Nanobody design against an Actinomycetota cupin domain-containing protein

Target sequence: MNVDDVIEMLGLEPLPQEGGMWTQTWRDERSSAIYFVMRPGDFSALHRLPGPELWHHYAGAAVEMLLLAPDGTVSRPVLGDDLARGQRPMVAVPAGVWMAATTTGDWSLTGATLAPAYQDDDLDMGDPDELTEAYPEAAADIARFTRGPA

Starting nanobody, numbered sequentially along the chain: QVQLQESGGGLVQAGGSLRLSCAASGNTLSIDTMGWYRQAPGKERELVASIGWGGKANYADSVKGRFTISRDNAKNTVYLQMNSLKPEDTAVYYCAAARPGAARFGPGSAERYAYWGQGTQVTVSS

This is the structural model for those sequences.
């Protein structure tokens, strides 16, 4: 199965300005869920939410993540199915942790689950200057996972 | 696809009230923020009010205290209660809806909204 078939079968639509493909599959007061497909050049830009976001690997290449915790900790978990190499098929991002992600290959199919449900008013997009000051060891990755000036 | 249908427009005397409704149908899981824009003859389309899926409302300065936006997520419907209407409120009112994740656009930017209704005329006579 190629990525074009995945996009068509799941009814995915472009994510504006970034090129990834997505759709929301569930929403009520308690939770929401999406499908998200990334191809080379796509990424989830650095952002945080007031609740946890659970990332799920469903198919395709592994996904590299960047996590910037409030205590200053930087981690780079890999979302994927190769357990022997330390990949995990689910990565939970706690409330208040900055997160970013991109595919490591030709394409990745992921999901994300939020509890409570996603709403745009909760989204906090990362500012590269502020994040670089707070997480200087991650400066190169921060530049990679932020969009140009707002 | 999402379709938006406005209703509730009409002719009203200055100082009067109207309530606009906008019902969304189709793939309503692809809707977060909904709002109302208006366009008077010869003017640019402008934001009147918006409301997030969780109920947070924003208003243009020109309507604060007179207009109230609300939504009923079970009915996929947004409402605009317009009180103390003035002749300068005369315009075509458009319902608009944003996909989740559109917060990267500014809150008043028309680019934020992926779906638009056909509009309903509001005319306020002096």

All structures and binding outcomes here are computed predictions that experiments have yet to confirm.

1. Four swaps in the starting nanobody, the first template, change tryptophan 53 to phenylalanine, alanine 57 to threonine, alanine 103 to proline and alanine 114 to glutamine. The candidate ranks lower, and its position on the target is uncertain. In the template, CDR2's Trp53 lies against target Arg27 and Asp28, and CDR3's Ala103 against target Asp120; the other two make no lasting contact. A smaller ring or a stiffer loop could be responsible.

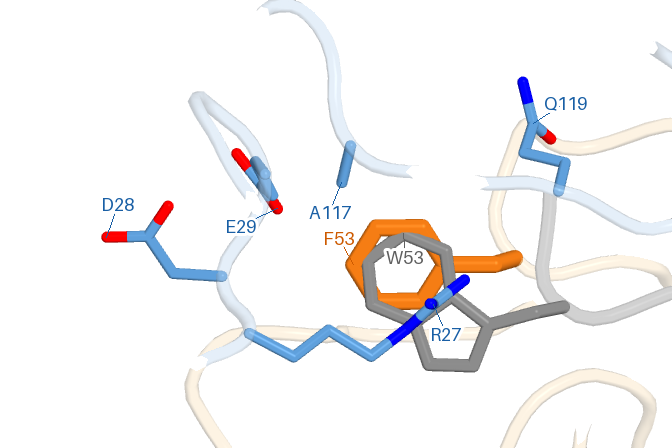
Tryptophan 53 to phenylalanine near target Arg27 and Asp28, with the old side chain gray, the new one orange and target residues blue. Throughout, dashed lines are the polar contacts of just the one model drawn; the text counts only contacts that most of the models share.

2. Changing asparagine 27 to aspartate and aspartate 32 to glutamate, both in CDR1, gives a candidate that ranks lower and has no reliable placement. The template's Asn27 only grazes target Thr23, while its Asp32 hydrogen-bonds to the backbone of target Asp120 despite their like charges. Glutamate's extra length may upset that bond.

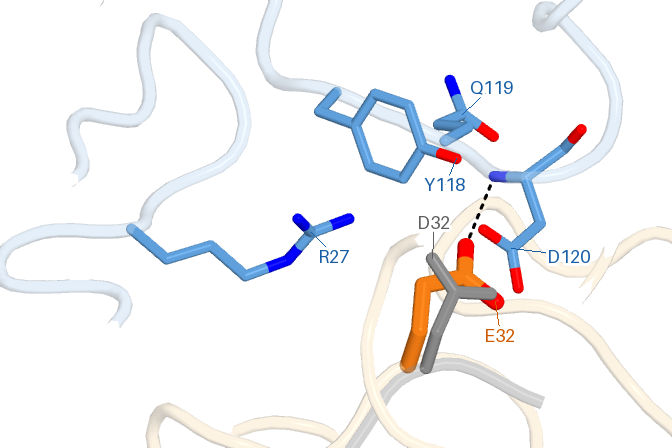
Aspartate 32 to glutamate beside target Tyr118, Gln119 and Asp120.

3. With leucine 29 to isoleucine, isoleucine 31 to asparagine, aspartate 32 to glycine and arginine 104 to tyrosine, the candidate ranks far lower. No dependable complex emerges. All four original residues touch the target: Leu29 and Ile31 along the strand from target Gln24 to Arg27, Asp32 at target Asp120, and Arg104 at target Met125. Glycine cannot supply Asp32's side-chain hydrogen bond, though any of the swaps could contribute.

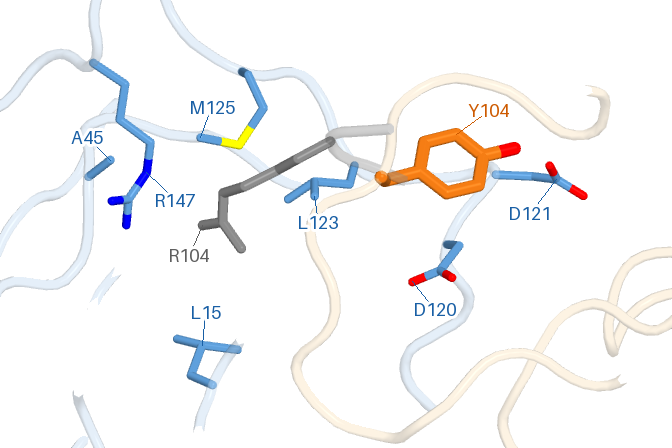
Arginine 104 to tyrosine, overlaid on the template's pose, near target Leu123 and Met125.

4. This candidate combines asparagine 27 to histidine, tryptophan 53 to glutamate, phenylalanine 105 to leucine and arginine 112 to tyrosine, and ranks lower. How it would dock is unclear. It gives up the rings that rest on the target, Trp53 at target Arg27 and Asp28 and Phe105 at target Pro16 and Gln17. Glutamate might suit the arginine but could repel the neighbouring aspartate.

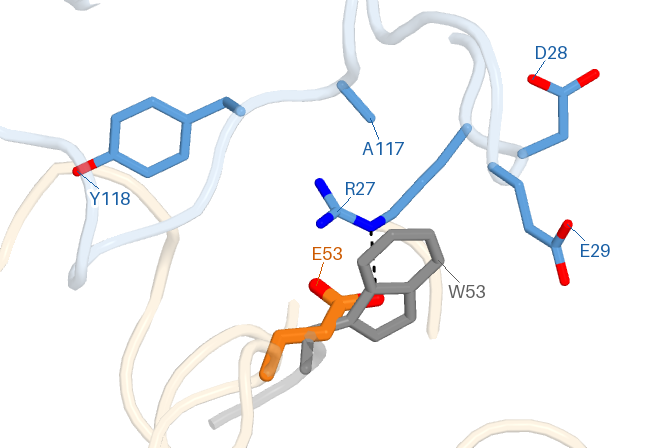
Tryptophan 53 to glutamate near target Arg27, Asp28 and Glu29.

5. Isoleucine 31 to proline and tyrosine 115 to arginine together rank far lower, leaving the binding geometry unresolved. The template's Ile31 bonds through its backbone to target Arg27, and proline may distort this part of CDR1. Tyr115 only brushes target Glu13, and the positive charge placed there brings no evident rescue.

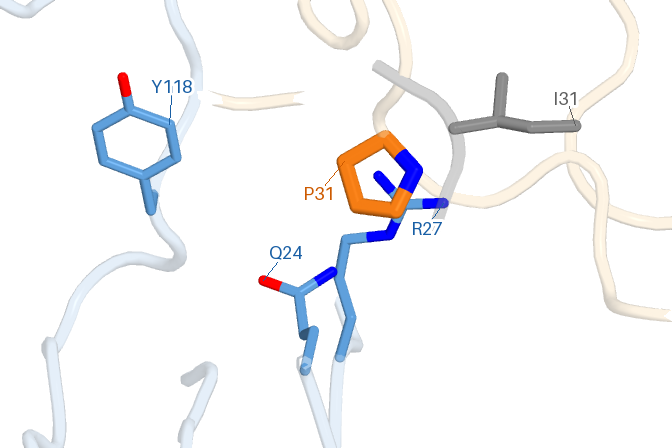
Isoleucine 31 to proline, superimposed on the template's pose, with target Gln24, Arg27 and Tyr118.

6. Swapping leucine 29 to valine and tyrosine 115 to leucine ranks lower, again without a trustworthy pose. The template's Leu29 covers target Gln24, Thr25 and Arg27 and makes a backbone hydrogen bond to that glutamine. Valine is shorter and branches closer to the backbone, so it may fit this strand less well.

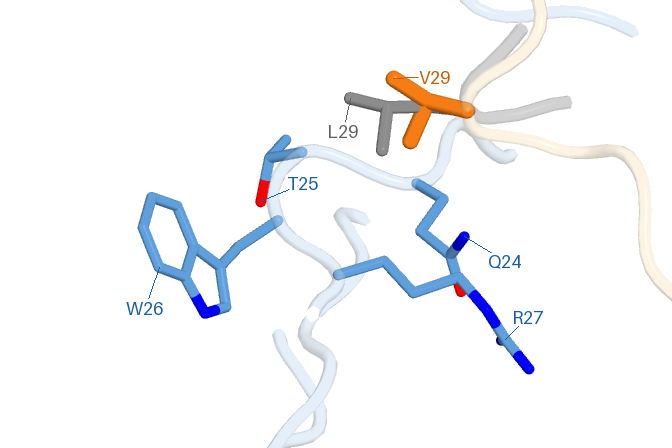
Leucine 29 to valine along target Gln24, Thr25, Trp26 and Arg27.

7. The candidate with lysine 56 to arginine in CDR2 and proline 100 to alanine in CDR3 ranks higher and becomes the template. Arg56 keeps lysine's packing on target Asp121 and adds a backbone hydrogen bond to it. Ala100 still touches target Tyr118, but trades proline's packing on target Trp22 for a backbone hydrogen bond.

The pose shifts as well. Binder Thr33 gains a hydrogen bond to target Asp120, Arg99 meets target Trp22, and Arg104 pairs backbones with target Ala45. Binder Leu29 loses packing on target Gln24 and Thr25, and Ala103 leaves target Asp120. Removing proline frees a backbone NH and may let CDR3 settle differently, but neither swap is tested alone.

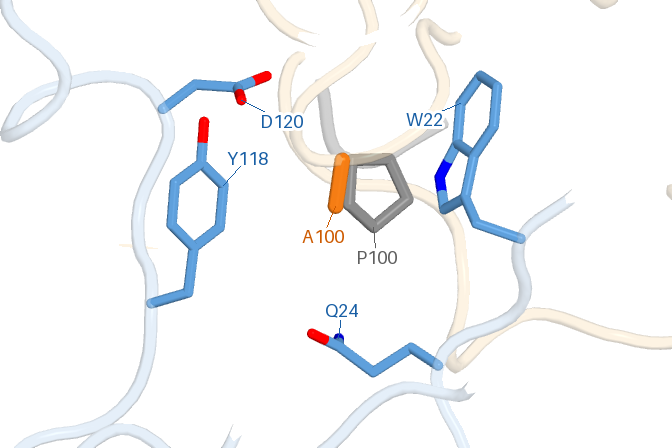
Proline 100 to alanine near target Trp22 and Tyr118.

8. Tryptophan 53 to isoleucine with alanine 114 to glutamine ranks about level with the template, and neither swap is kept. Ile53 touches target Arg27 and Gln119 just as tryptophan does, suggesting that a ring is dispensable there. Gln114 merely skims target Pro16. As the pose moves, binder Leu29 and Ser30 gain packing, while hydrogen bonds from Thr28 and Ile31 to target Arg27 and from Thr33 to target Asp120 disappear. These changes may roughly cancel.

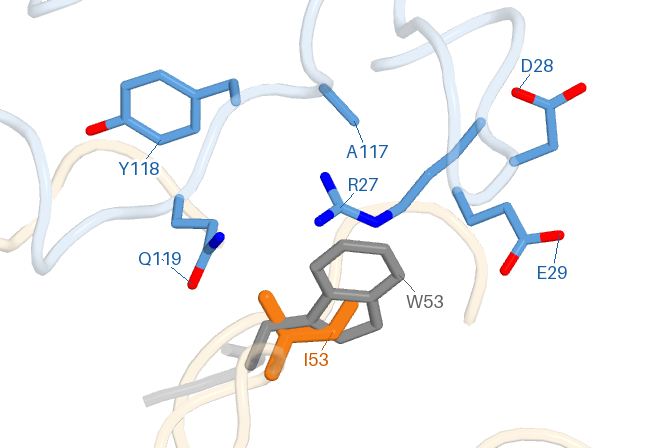
Tryptophan 53 to isoleucine beside target Arg27 and Gln119.

9. Isoleucine 31 to glutamate and phenylalanine 105 to aspartate yield a candidate that ranks far lower and cannot be placed with confidence. In the current template, Phe105 sits among target Trp22, Ile34, Phe36 and Ser44. A small charged group is probably a poor substitute in such greasy surroundings. The other swap could also disturb the backbone bond from Ile31 to target Arg27.

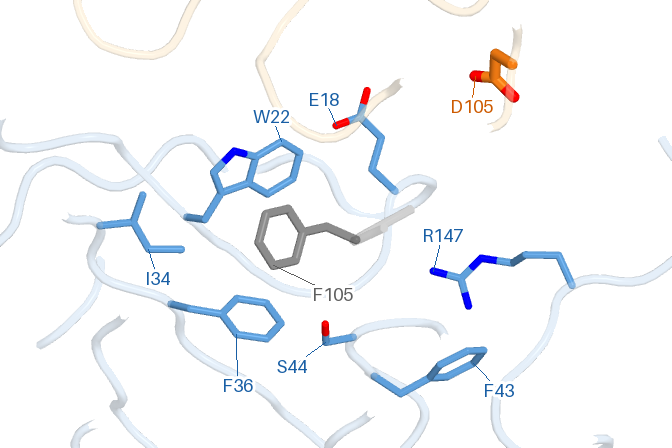
Phenylalanine 105 to aspartate, overlaid on the template's pose, among target Trp22, Ile34, Phe36 and Ser44.

10. After aspartate 32 to tyrosine and alanine 103 to valine, the candidate ranks far lower, with no credible docking. The template's Asp32 fits against target Gln119 and Asp120, bonding to the latter's backbone, and Ala103 now touches target Met125. Both replacements add bulk at existing contacts, which may outweigh any relief from charge repulsion.

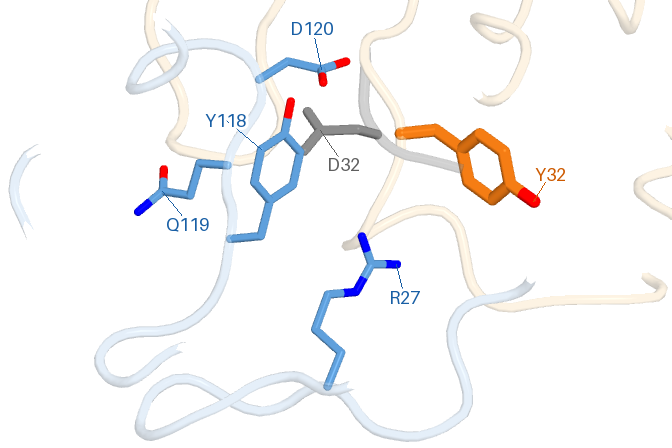
Aspartate 32 to tyrosine, placed on the template's pose, beside target Gln119 and Asp120.

11. Tryptophan 53 to isoleucine, arginine 99 to leucine, proline 107 to glycine and serine 109 to tyrosine together rank far higher, and all four enter the template. Ile53 preserves the contacts with target Arg27 and Gln119. Leu99 gives up arginine's salt bridge to target Glu13 and hydrogen bond to target Trp22, but still packs on target Leu15 and Trp22, a nonpolar patch that plausibly suits it. Where Pro107 leans on target Gln17 and Glu18, the more flexible Gly107 makes backbone hydrogen bonds to target Pro16 and Arg147. Tyr109 reaches target Met125, whereas serine has no steady partner.

Binder Leu29, Ser30 and Ala100 also gain packing, while Thr28, Ile31 and Gly54 lose backbone bonds. Given candidate 8, the benefit probably comes from the CDR3 swaps, though their shares cannot be separated.

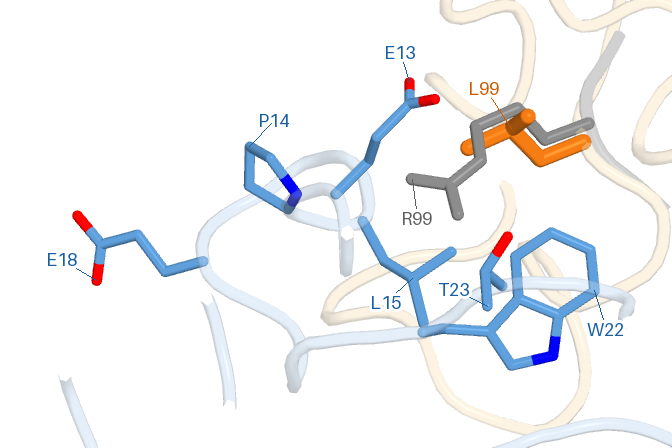
Arginine 99 to leucine near target Glu13, Leu15 and Trp22.

12. A candidate carrying asparagine 27 to tryptophan, leucine 29 to valine, glycine 101 to serine and phenylalanine 105 to tryptophan ranks far lower. Its pose is indeterminate. The template's Asn27 now hydrogen-bonds to target Glu13, and its Phe105 fills a pocket formed by target Trp22, Ile34, Phe36, Ser44 and Trp55. Tryptophan may be too large at either site, while valine again shortens the side chain facing the target strand.

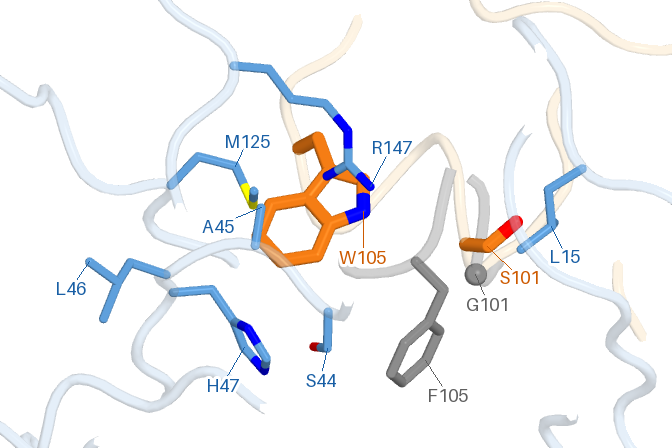
Phenylalanine 105 to tryptophan and glycine 101 to serine, overlaid on the template's pose, with target Leu15, Ser44, His47 and Arg147.

13. Alanine 102 to proline plus arginine 112 to lysine ranks far lower and produces no convincing placement. The template's Ala102 has only glancing contact with target Leu15 and Pro16, but proline would restrict the loop's backbone. Arg112 forms a salt bridge with target Asp120, which lysine might not reproduce despite keeping the charge.

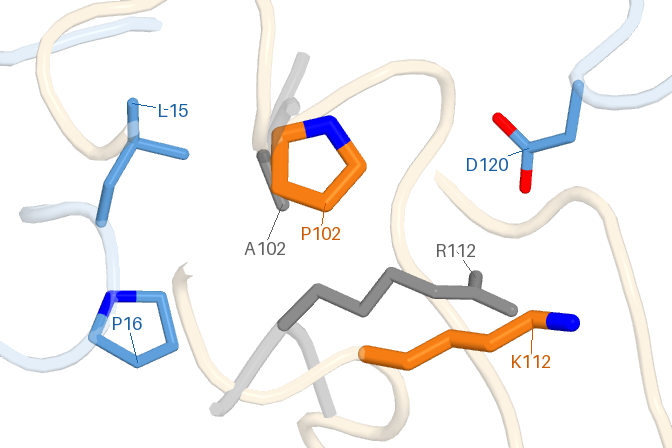
Alanine 102 to proline and arginine 112 to lysine, with target Leu15, Pro16 and Asp120.

14. Here the swaps are serine 30 to isoleucine, aspartate 32 to tyrosine, glycine 106 to phenylalanine and tyrosine 115 to asparagine, and the candidate ranks far lower. The complex is too uncertain to read. Each original residue makes a hydrogen bond: Ser30 to target Gln24, Asp32 to target Asp120, Gly106 to target Arg147 and Tyr115 to target Glu13. Several of these could fail together.

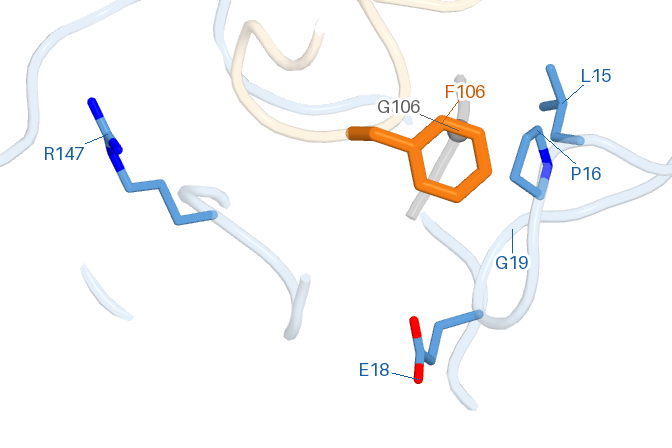
Glycine 106 to phenylalanine near target Leu15, Glu18 and Arg147.

15. Leucine 29 to isoleucine, glycine 106 to leucine, glycine 107 to aspartate and glycine 108 to leucine make a candidate that ranks far lower. Ile29 stays on the target strand, and Leu106 keeps the bond to target Arg147 while touching target Glu18. Asp107 gains a salt bridge to target Arg147, but loses glycine's backbone bonds and approaches the like-charged target Glu18. Leu108 finds no stable partner. Nearby, binder Arg104 loses contacts with target Ser44 and Tyr118, and Phe105 loses its backbone bond to target Gly20. The glycines may permit a loop shape that larger residues disrupt.

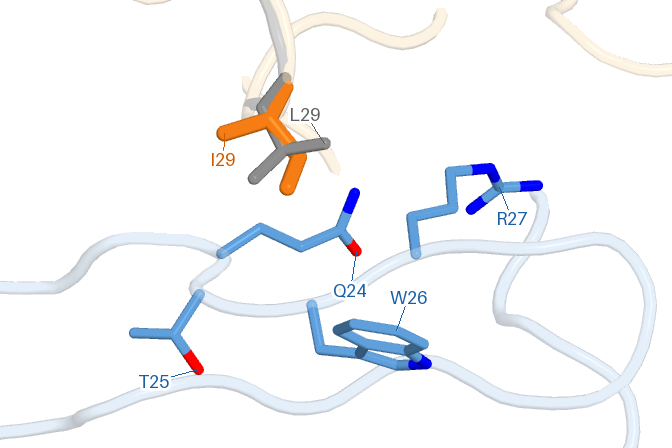
Leucine 29 to isoleucine along target Gln24, Thr25, Trp26 and Arg27.

16. Reverting arginine 56 to lysine and leucine 99 to arginine, alongside alanine 100 to leucine and glycine 106 to arginine, ranks far lower. The pose shifts, and Lys56 touches target Asp121 without arginine's hydrogen bonds. Arg99 recovers the salt bridge to target Glu13 but leaves target Leu15 and Trp22. Leu100 adds packing on target Gln24 yet loses the backbone bond to target Tyr118, and Arg106 no longer bonds to target Arg147. Bonds gained elsewhere apparently do not compensate.

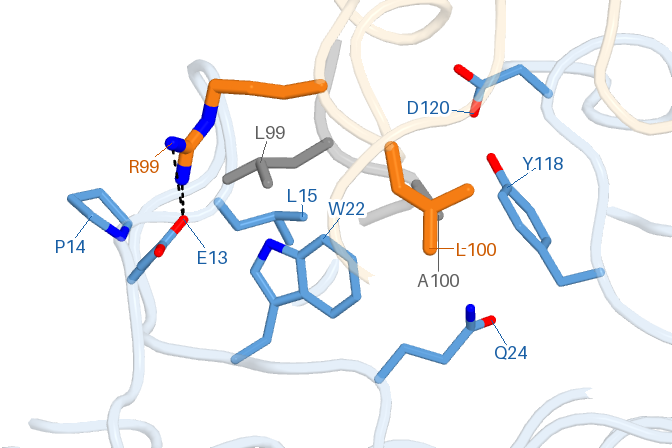
Alanine 100 to leucine and leucine 99 to arginine, with target Glu13, Leu15, Trp22 and Tyr118.

17. With glycine 106 to alanine and glutamate 111 to leucine, the candidate ranks far lower. Ala106 retains the bond to target Arg147 and adds packing on target Leu15, while Leu111 loses glutamate's contact with target Gln17. Binder Gly101 gains bonds to target Tyr118 and Asp120, but the backbone pairings of Phe105 with target Gly20 and Gly107 with target Pro16 vanish. Both are also lost in candidate 15, hinting that even a methyl group at position 106 disturbs the loop.

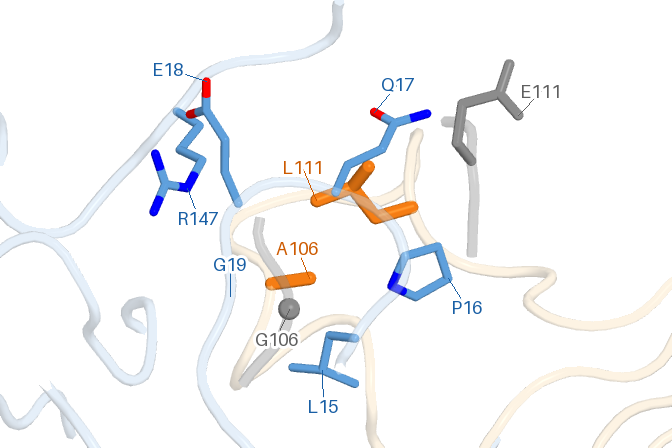
Glycine 106 to alanine and glutamate 111 to leucine, with target Leu15, Pro16, Gln17 and Arg147.

Candidate 11 is the best overall and ranks far higher than the starting nanobody, with a moderately confident predicted interface. It carries Ile53, Arg56, Leu99, Ala100, Gly107 and Tyr109.

Final sequence: QVQLQESGGGLVQAGGSLRLSCAASGNTLSIDTMGWYRQAPGKERELVASIGIGGRANYADSVKGRFTISRDNAKNTVYLQMNSLKPEDTAVYYCAAALAGAARFGGGYAERYAYWGQGTQVTVSS

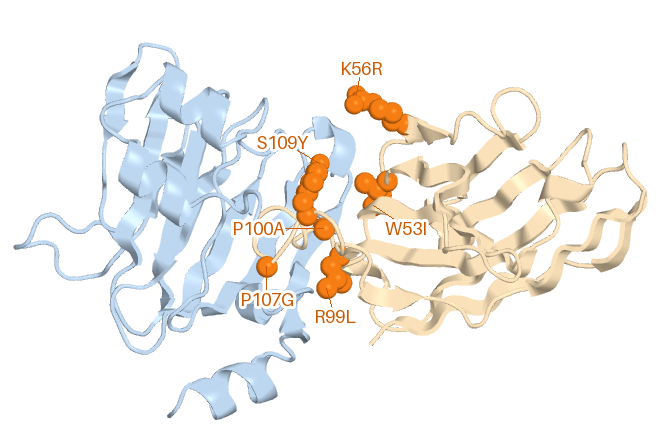
The final complex, with the target pale blue, the binder pale orange and side chains that differ from the start shown as orange spheres.

The predictions favor an interface led by CDR3. On the binder, that means phenylalanine at 105 in the pocket around target Trp22 and Phe36, leucine at 99 against target Leu15 and Trp22, a small residue at 100, and tyrosine at 109 on target Met125. Glycines at 106 and 107 bring the backbone to target Arg147 and Pro16. Arginines at 104, 112 and 56 meet target Glu53, Asp120 and Asp121 respectively. In CDR1, Leu29 follows the target strand and the short Asp32 bonds to the backbone of target Asp120.

Since swaps always come in groups, these preferences are inferences. The predictions argue against new prolines at binder positions 31, 102 and 103, against any side chain at 106, against replacing Leu29, Asp32 or Phe105, and against buying a salt bridge at the cost of nonpolar packing or backbone hydrogen bonds.